A glutamate juts from a helix of the target, a rhodanese-related sulfurtransferase from Saccharomycetales, with valine, leucine and phenylalanine side chains nearby. Facing it is the four-stranded sheet of an 83-residue minibinder. The structures and all effects on binding described here are a prediction model's presumably reasonable guesses, not measurements.

Target sequence: MYREKKSYSVLTESPEAKLYTYEDVKKLATNPESHPETVLVDVREPIEFSEGHIPGAINLPFKTSPGALELNEDDFLESFGFEKPSRDKELVFYCLGGVRSTAAEELARTFGYNKRGNYVGSYEDWVANENKK

Starting binder: LKIFAPQKSEEIDKLIKKIEKEVKGYKGVEERIEKIFEVVRKEMKDYNINFRLLKAKPEEAALDVRMKKGNKEYMLIIIVEKQ

This is the structural model for those sequences.
Amino acid sequence: MYREKKSYSVLTESPEAKLYTYEDVKKLATNPESHPETVLVDVREPIEFSEGHIPGAINLPFKTSPGALELNEDDFLESFGFEKPSRDKELVFYCLGGVRSTAAEELARTFGYNKRGNYVGSYEDWVANENKK
Amino acid sequence: LKIFAPQKSEEIDKLIKKIEKEVKGYKGVEERIEKIFEVVRKEMKDYNINFRLLKAKPEEAALDVRMKKGNKEYMLIIIVEKQ
Repeated sequence: MYREKKSYSVLTESPEAKLYTYEDVKKLATNPESHPETVLVDVREPIEFSEGHIPGAINLPFKTSPGALELNEDDFLESFGFEKPSRDKELVFYCLGGVRSTAAEELARTFGYNKRGNYVGSYEDWVANENKK
Repeated sequence: LKIFAPQKSEEIDKLIKKIEKEVKGYKGVEERIEKIFEVVRKEMKDYNINFRLLKAKPEEAALDVRMKKGNKEYMLIIIVEKQ
């Protein structure tokens, strides 16, 4: 049994995040039952999330809670009111314009999330595309 | 300016406070990034330091700073906004 904890800051090397487009995210948002292994993560602050977000996204606010995914399952549940995503899930991050989500994706890498996506166009792109309907 | 360090220590807390203090007088994103680099190089001169610009826009940027010395290893994730 592995007994030595590695330094928190140095985790196993993991792949680059998959770059998600509006069409990729639209499929996740409209077919959640077909994608149980993937979680949309909105890293905007709670007021932004409450004013509108991509359907199905959980909110892990980057500026107020950058260490959210470091918390153990019990502390996470207490802090956020929903279960911490398991390490085998794919986490697809977005924010308003792609800067915070790129930072959040890199942090998730260090916390052991090896399957990551980044919707760099983020909520700005989502709203722009949804308004074309 | 938002700075997050997963590894906690007095050393990293002092670095964060120094960055926040020294950057406060600069308004533009590029100037603030350059000052961050200067402060980190000076304060962590005994470390092997790697700076990465993860994503940049005119008004906001994300930085990844890795600092290694022997068995010590620190990471900062920094969101830089213009002031």

That glutamate is the target's Glu106, which forms salt bridges with the binder's Arg52 and Arg66. The binder's strand 1 lies over target Pro66 and Phe111, strand 2 reaches target Val99, and strand 4 crosses target Leu107. Each variant is built on, and compared with, the best design so far, called the incumbent.

K55R, in strand 2, ranks far worse. The binder's Lys55 rests against target Val99 and Thr102, whereas with arginine the model cannot place the binder reliably. The charge is unchanged, so the broader guanidinium group may be a poor fit here.

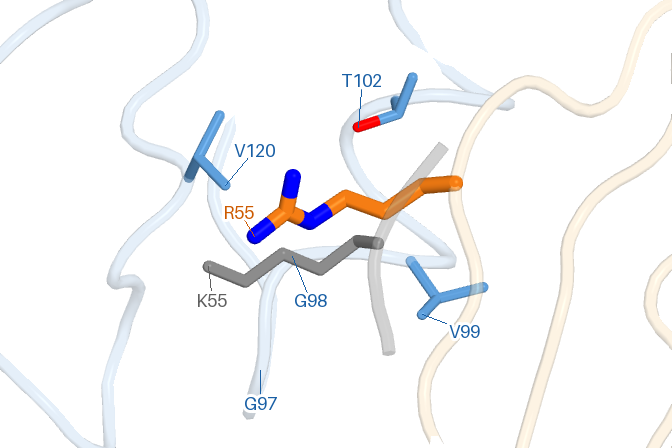
K55R near target Val99, Thr102 and Val120, with the old side chain gray, the new one orange and target residues blue. The close-ups each come from a single predicted structure, whose polar contacts are dashed; some don't hold up in repeat predictions, and the text doesn't count them.

F37K, in helix 2, is a predicted gain and becomes the incumbent. Neither the phenylalanine nor the lysine makes lasting contact with the target, so the contacts do not explain the improvement.

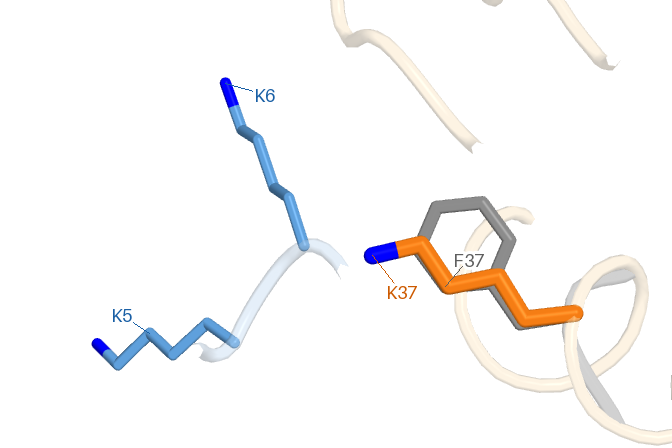
F37K with target Lys5 and Lys6, the old binder laid onto the new pose.

R41L/L54A underperforms badly in silico. The binder's Arg41, in helix 2, has no stable partner on the target, while its Leu54, in strand 2, leans on target Glu106. The variant has no dependable pose. Trimming the leucine could leave a gap, but the two substitutions cannot be separated.

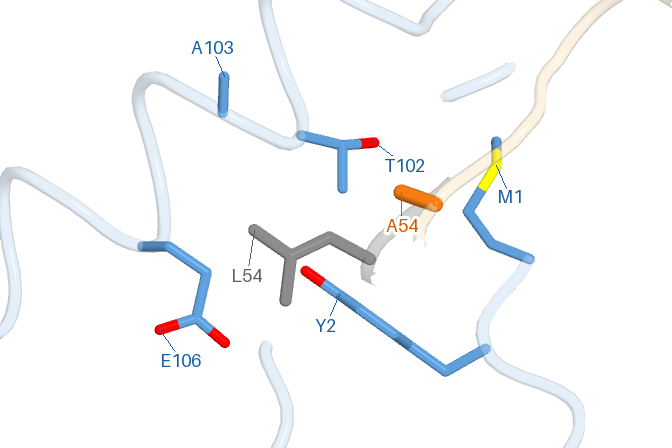
L54A with target Thr102, Ala103 and Glu106.

L54S comes out far behind in the prediction, and the placement is again uncertain. This time the loss belongs to position 54 alone. Leucine can cover the carbon stem of target Glu106, which a short, polar serine probably cannot.

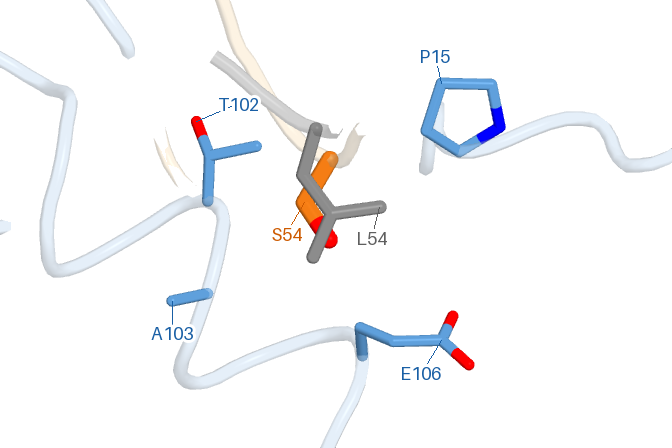
L54S with target Thr102, Ala103 and Glu106.

M75Q/I78M, both in strand 4, ranks better and joins F37K in the incumbent. The binder's Met75 lies against target Leu107 and Thr110; Gln75 instead hydrogen-bonds to Thr110, pairing an amide with a hydroxyl. Position 78 stays off the target with either residue. The binder's Pro6 also gains contact with target Thr110, and its Ala62 with target Ala103. The hydrogen bond is a plausible contributor, though neither substitution is tested alone.

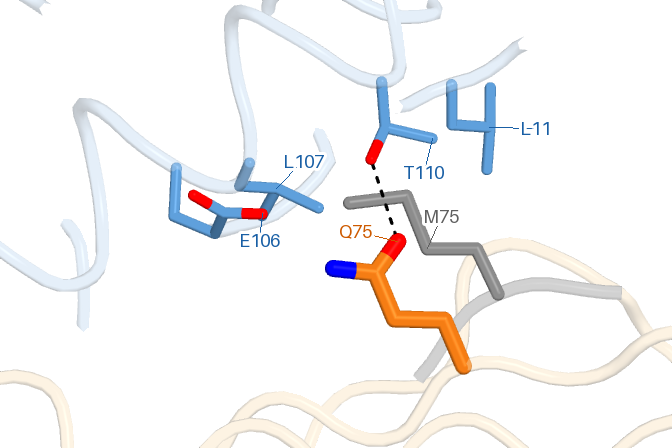
M75Q with target Glu106, Leu107 and Thr110.

F4M, in strand 1, is a predicted loss. The binder's Phe4 spans target Pro66, Gly67, Leu107 and Phe111, and methionine keeps only Pro66 and Leu107. The pose shifts, making some contacts elsewhere but taking the binder's Pro6 off target Phe111. A flexible chain seems to cover this patch less well than a flat ring.

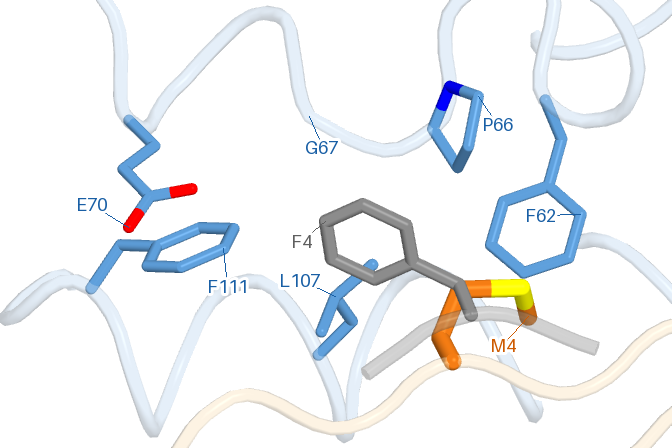
F4M with target Pro66, Gly67, Leu107 and Phe111.

K55P is predicted to be very harmful. The lysine's contacts with target Val99 and Thr102 give way to an unresolved binding position. Proline lacks a backbone NH and restricts backbone angles, so it likely distorts strand 2.

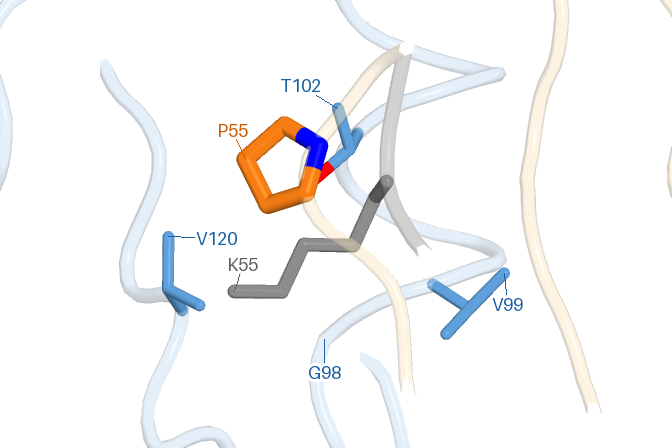
K55P with target Val99, Thr102 and Val120.

D64H/K68R, both in strand 3, ranks worse. Histidine touches target Glu106 and removes the like-charge pairing that the binder's Asp64 has with it, while position 68 remains out of contact. However, the binder's Arg66 loses its salt bridge to Glu106, and its Pro6 leaves target Phe111. The aspartate may help position that arginine, although K68R could share the blame.

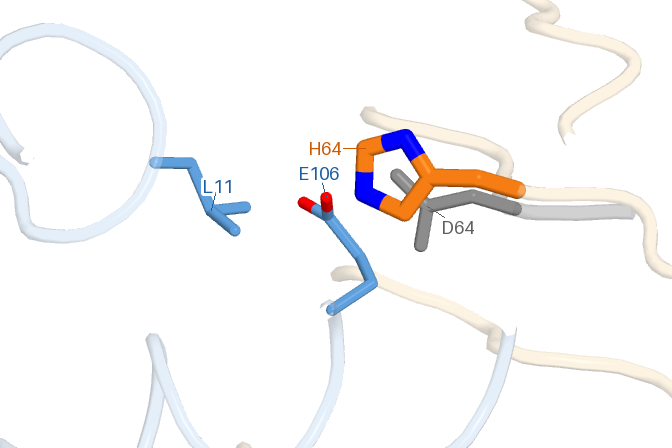
D64H with target Leu11 and Glu106.

With L54F/E73D, the prediction shows a large loss. The binder's Phe54 abandons target Glu106 for Val99, Thr102 and Val120, and the shorter Asp73, in strand 4, drops the hydrogen bond that Glu73 makes to target Ser9. The pose shifts, and the binder's Lys2 lets go of target Lys63 and Pro66. The ring may be displacing the sheet, but its effect is not isolated.

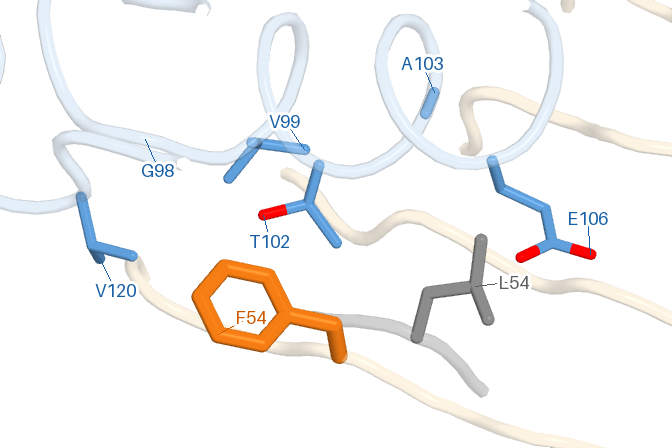
L54F with target Val99, Thr102, Glu106 and Val120.

F4K comes out far behind in silico. Lysine finds a salt bridge with target Glu70 and still touches Leu107, but gives up the ring's contacts with Pro66, Gly67 and Phe111. The binder's Gln75 also loses its bond to target Thr110. An ion pair at the edge apparently cannot replace cover over this nonpolar patch.

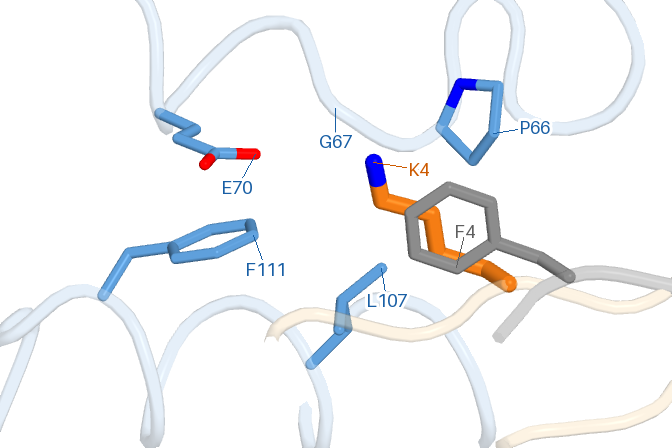
F4K with target Pro66, Glu70, Leu107 and Phe111.

R52K/K68W is predicted to be harmless but no help, and the incumbent stays. In strand 2, the binder's Arg52 bridges to target Glu106 while sitting close to the positive Arg109; Lys52 only grazes Glu106. Trp68 gains a contact with target Leu11 that lysine lacks. Either the lost bridge matters little, or relief from repulsion and the new contact offset it.

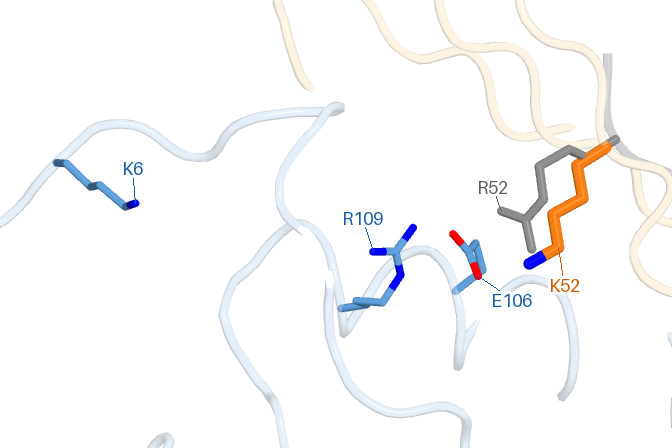
R52K with target Lys6, Glu106 and Arg109.

A61V, in strand 3, ranks much worse. Alanine and valine both merely brush target Val99, so the local contact explains little. Farther away, the binder's Pro6 loses target Phe111 and its Gln75 switches from target Thr110 to Glu106. The branched side chain may subtly alter how the sheet sits.

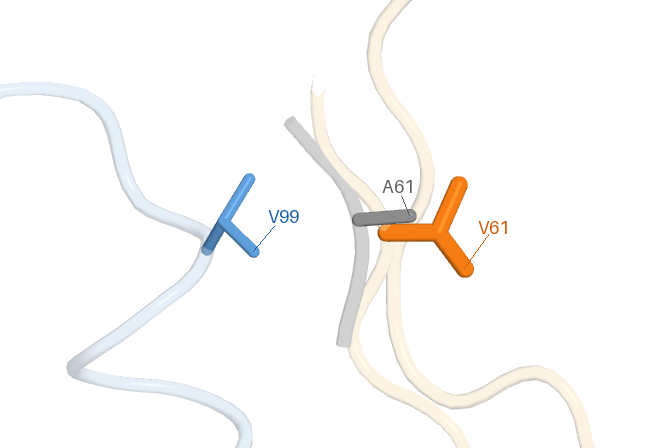
A61V with target Val99.

K57L/Q75S is a large predicted loss. In strand 2, the binder's Lys57 touches target Val99, hydrogen-bonds to the Gly97 backbone and forms a salt bridge with Glu124. Leucine, lacking the amino group, keeps only Val99. Ser75 loses the glutamine's bond to target Thr110 and just skims Leu11. Both substitutions remove polar links, and either could be responsible.

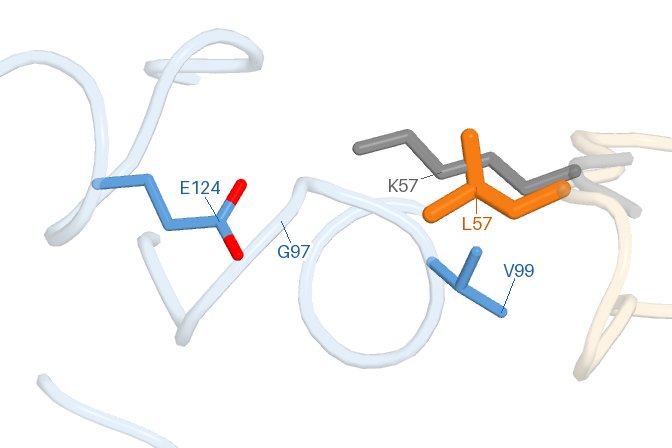
K57L with target Gly97, Val99 and Glu124.

E60M, in strand 3, falls far behind in the prediction. Glutamate and methionine both sit against target Val99, and the visible change is that the binder's Gln75 trades target Thr110 for Glu106. Losing a negative charge near target Arg100 might matter, but the contacts do not establish a cause.

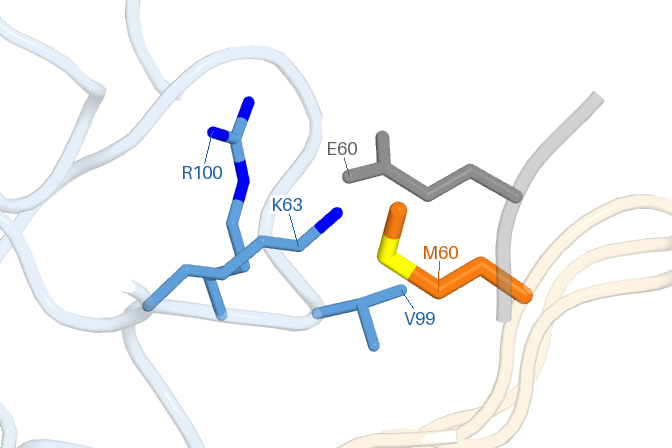
E60M with target Lys63, Val99 and Arg100.

K55A ranks about level with the incumbent and is not kept. The pose shifts, yet alanine still meets target Val99 and Thr102, as lysine does. This suggests that neither the charge nor the long chain is needed, and that arginine and proline fare poorly because of what they introduce.

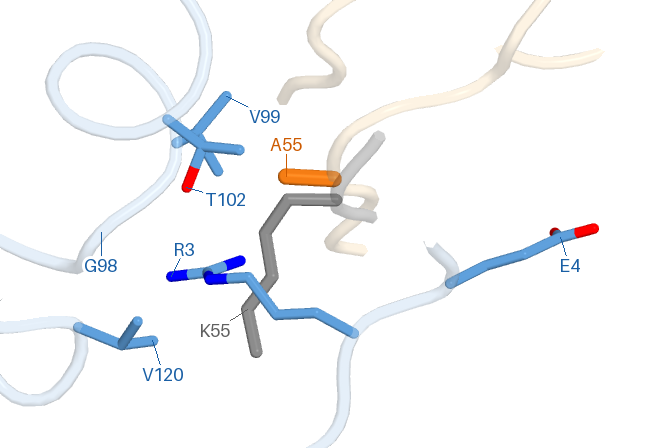
K55A with target Val99, Thr102 and Val120.

E81K, in strand 4, is predicted to do serious harm. The binder's Glu81 forms a salt bridge with target Lys63. With the charge reversed, the binder takes a different pose, leaving Lys81 near another positive residue, target Arg109. The original ion pair probably helps set the binder's orientation.

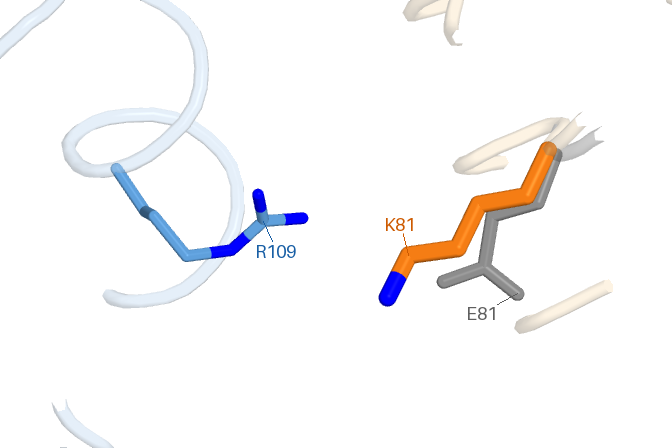
E81K with target Arg109, the old binder laid onto the new pose.

K2F, in strand 1, outperforms the incumbent in silico and is carried forward. The binder's Lys2 hydrogen-bonds to the backbone of target Lys63 and touches Lys63 and Pro66. Phenylalanine gives up the bond, keeps both contacts and adds target Phe62, while the binder's Ile79 now also reaches Lys63. Aromatic packing, with one less positive charge beside a target lysine, appears to suit this loop.

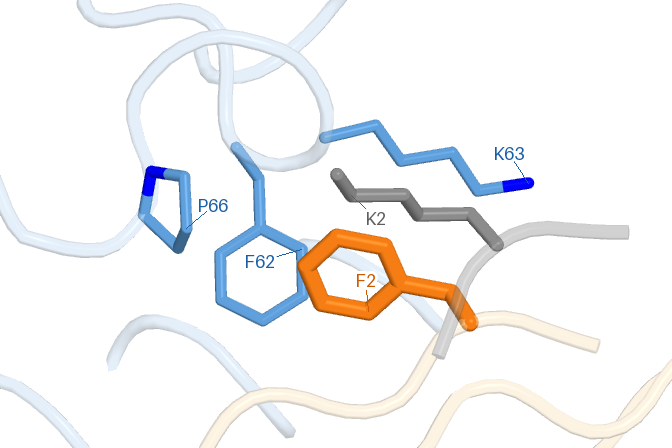
K2F with target Phe62, Lys63 and Pro66.

L54W ranks far worse. Tryptophan leaves the leucine's partner, target Glu106, for Thr102 and Val120, and the pose shifts. New polar contacts appear elsewhere, but the binder's Lys55 loses target Val99 and Thr102, and its Lys57 loses the Gly97 backbone. With smaller and larger residues both faring poorly, position 54 seems to need something close to leucine's size and shape.

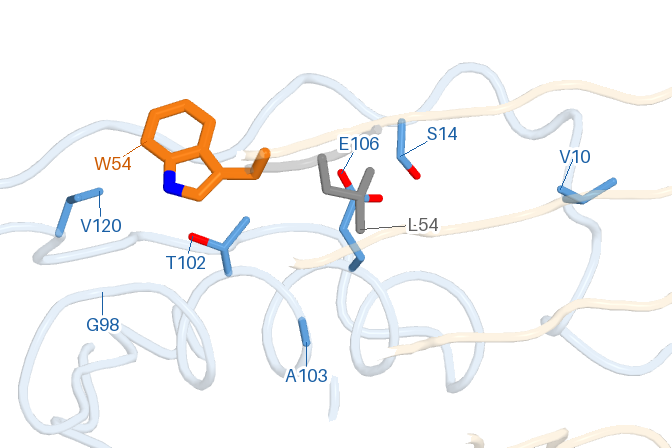
L54W with target Thr102, Glu106 and Val120.

The best design overall carries K2F/F37K/M75Q/I78M. It ranks far better than the start, and its interface is predicted with confidence.

Final binder: LFIFAPQKSEEIDKLIKKIEKEVKGYKGVEERIEKIKEVVRKEMKDYNINFRLLKAKPEEAALDVRMKKGNKEYQLIMIVEKQ

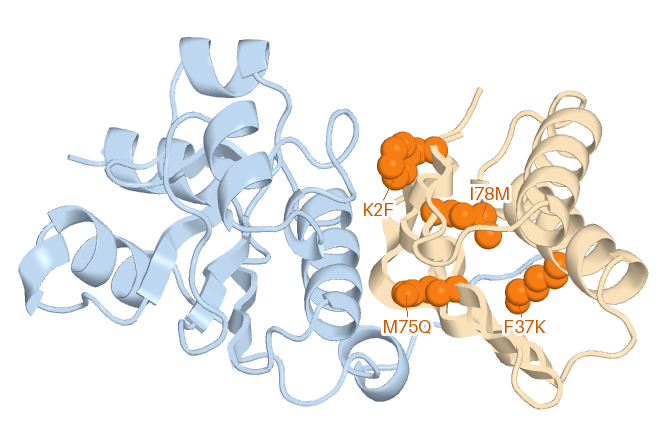
The whole final complex, with the target pale blue, the binder pale orange and side chains that differ from the start as orange spheres.

Against this target, the predictions favor aromatic rings at binder positions 2 and 4, covering target Phe62, Pro66, Leu107 and Phe111. They favor leucine at binder position 54 against target Glu106, and glutamate at 81 opposite target Lys63. The binder's Ile77 and Ile79 provide nonpolar packing against the target helix, though neither is varied here.

On evidence from paired substitutions, the predictions also favor the binder's Lys57 reaching the target Gly97 backbone, its Gln75 bonding to target Thr110, and its Asp64 beside the salt bridge from binder Arg66 to target Glu106. Near target Val99, they prefer the binder's Glu60 to methionine and its Ala61 to valine, and accept lysine or alanine at 55. Lysine at binder position 37 is favored for reasons the interface does not reveal.

The changes to avoid, according to the predictions, are removing the ring at binder position 4, shrinking or enlarging 54, placing arginine or proline at 55, and reversing the charge at 81.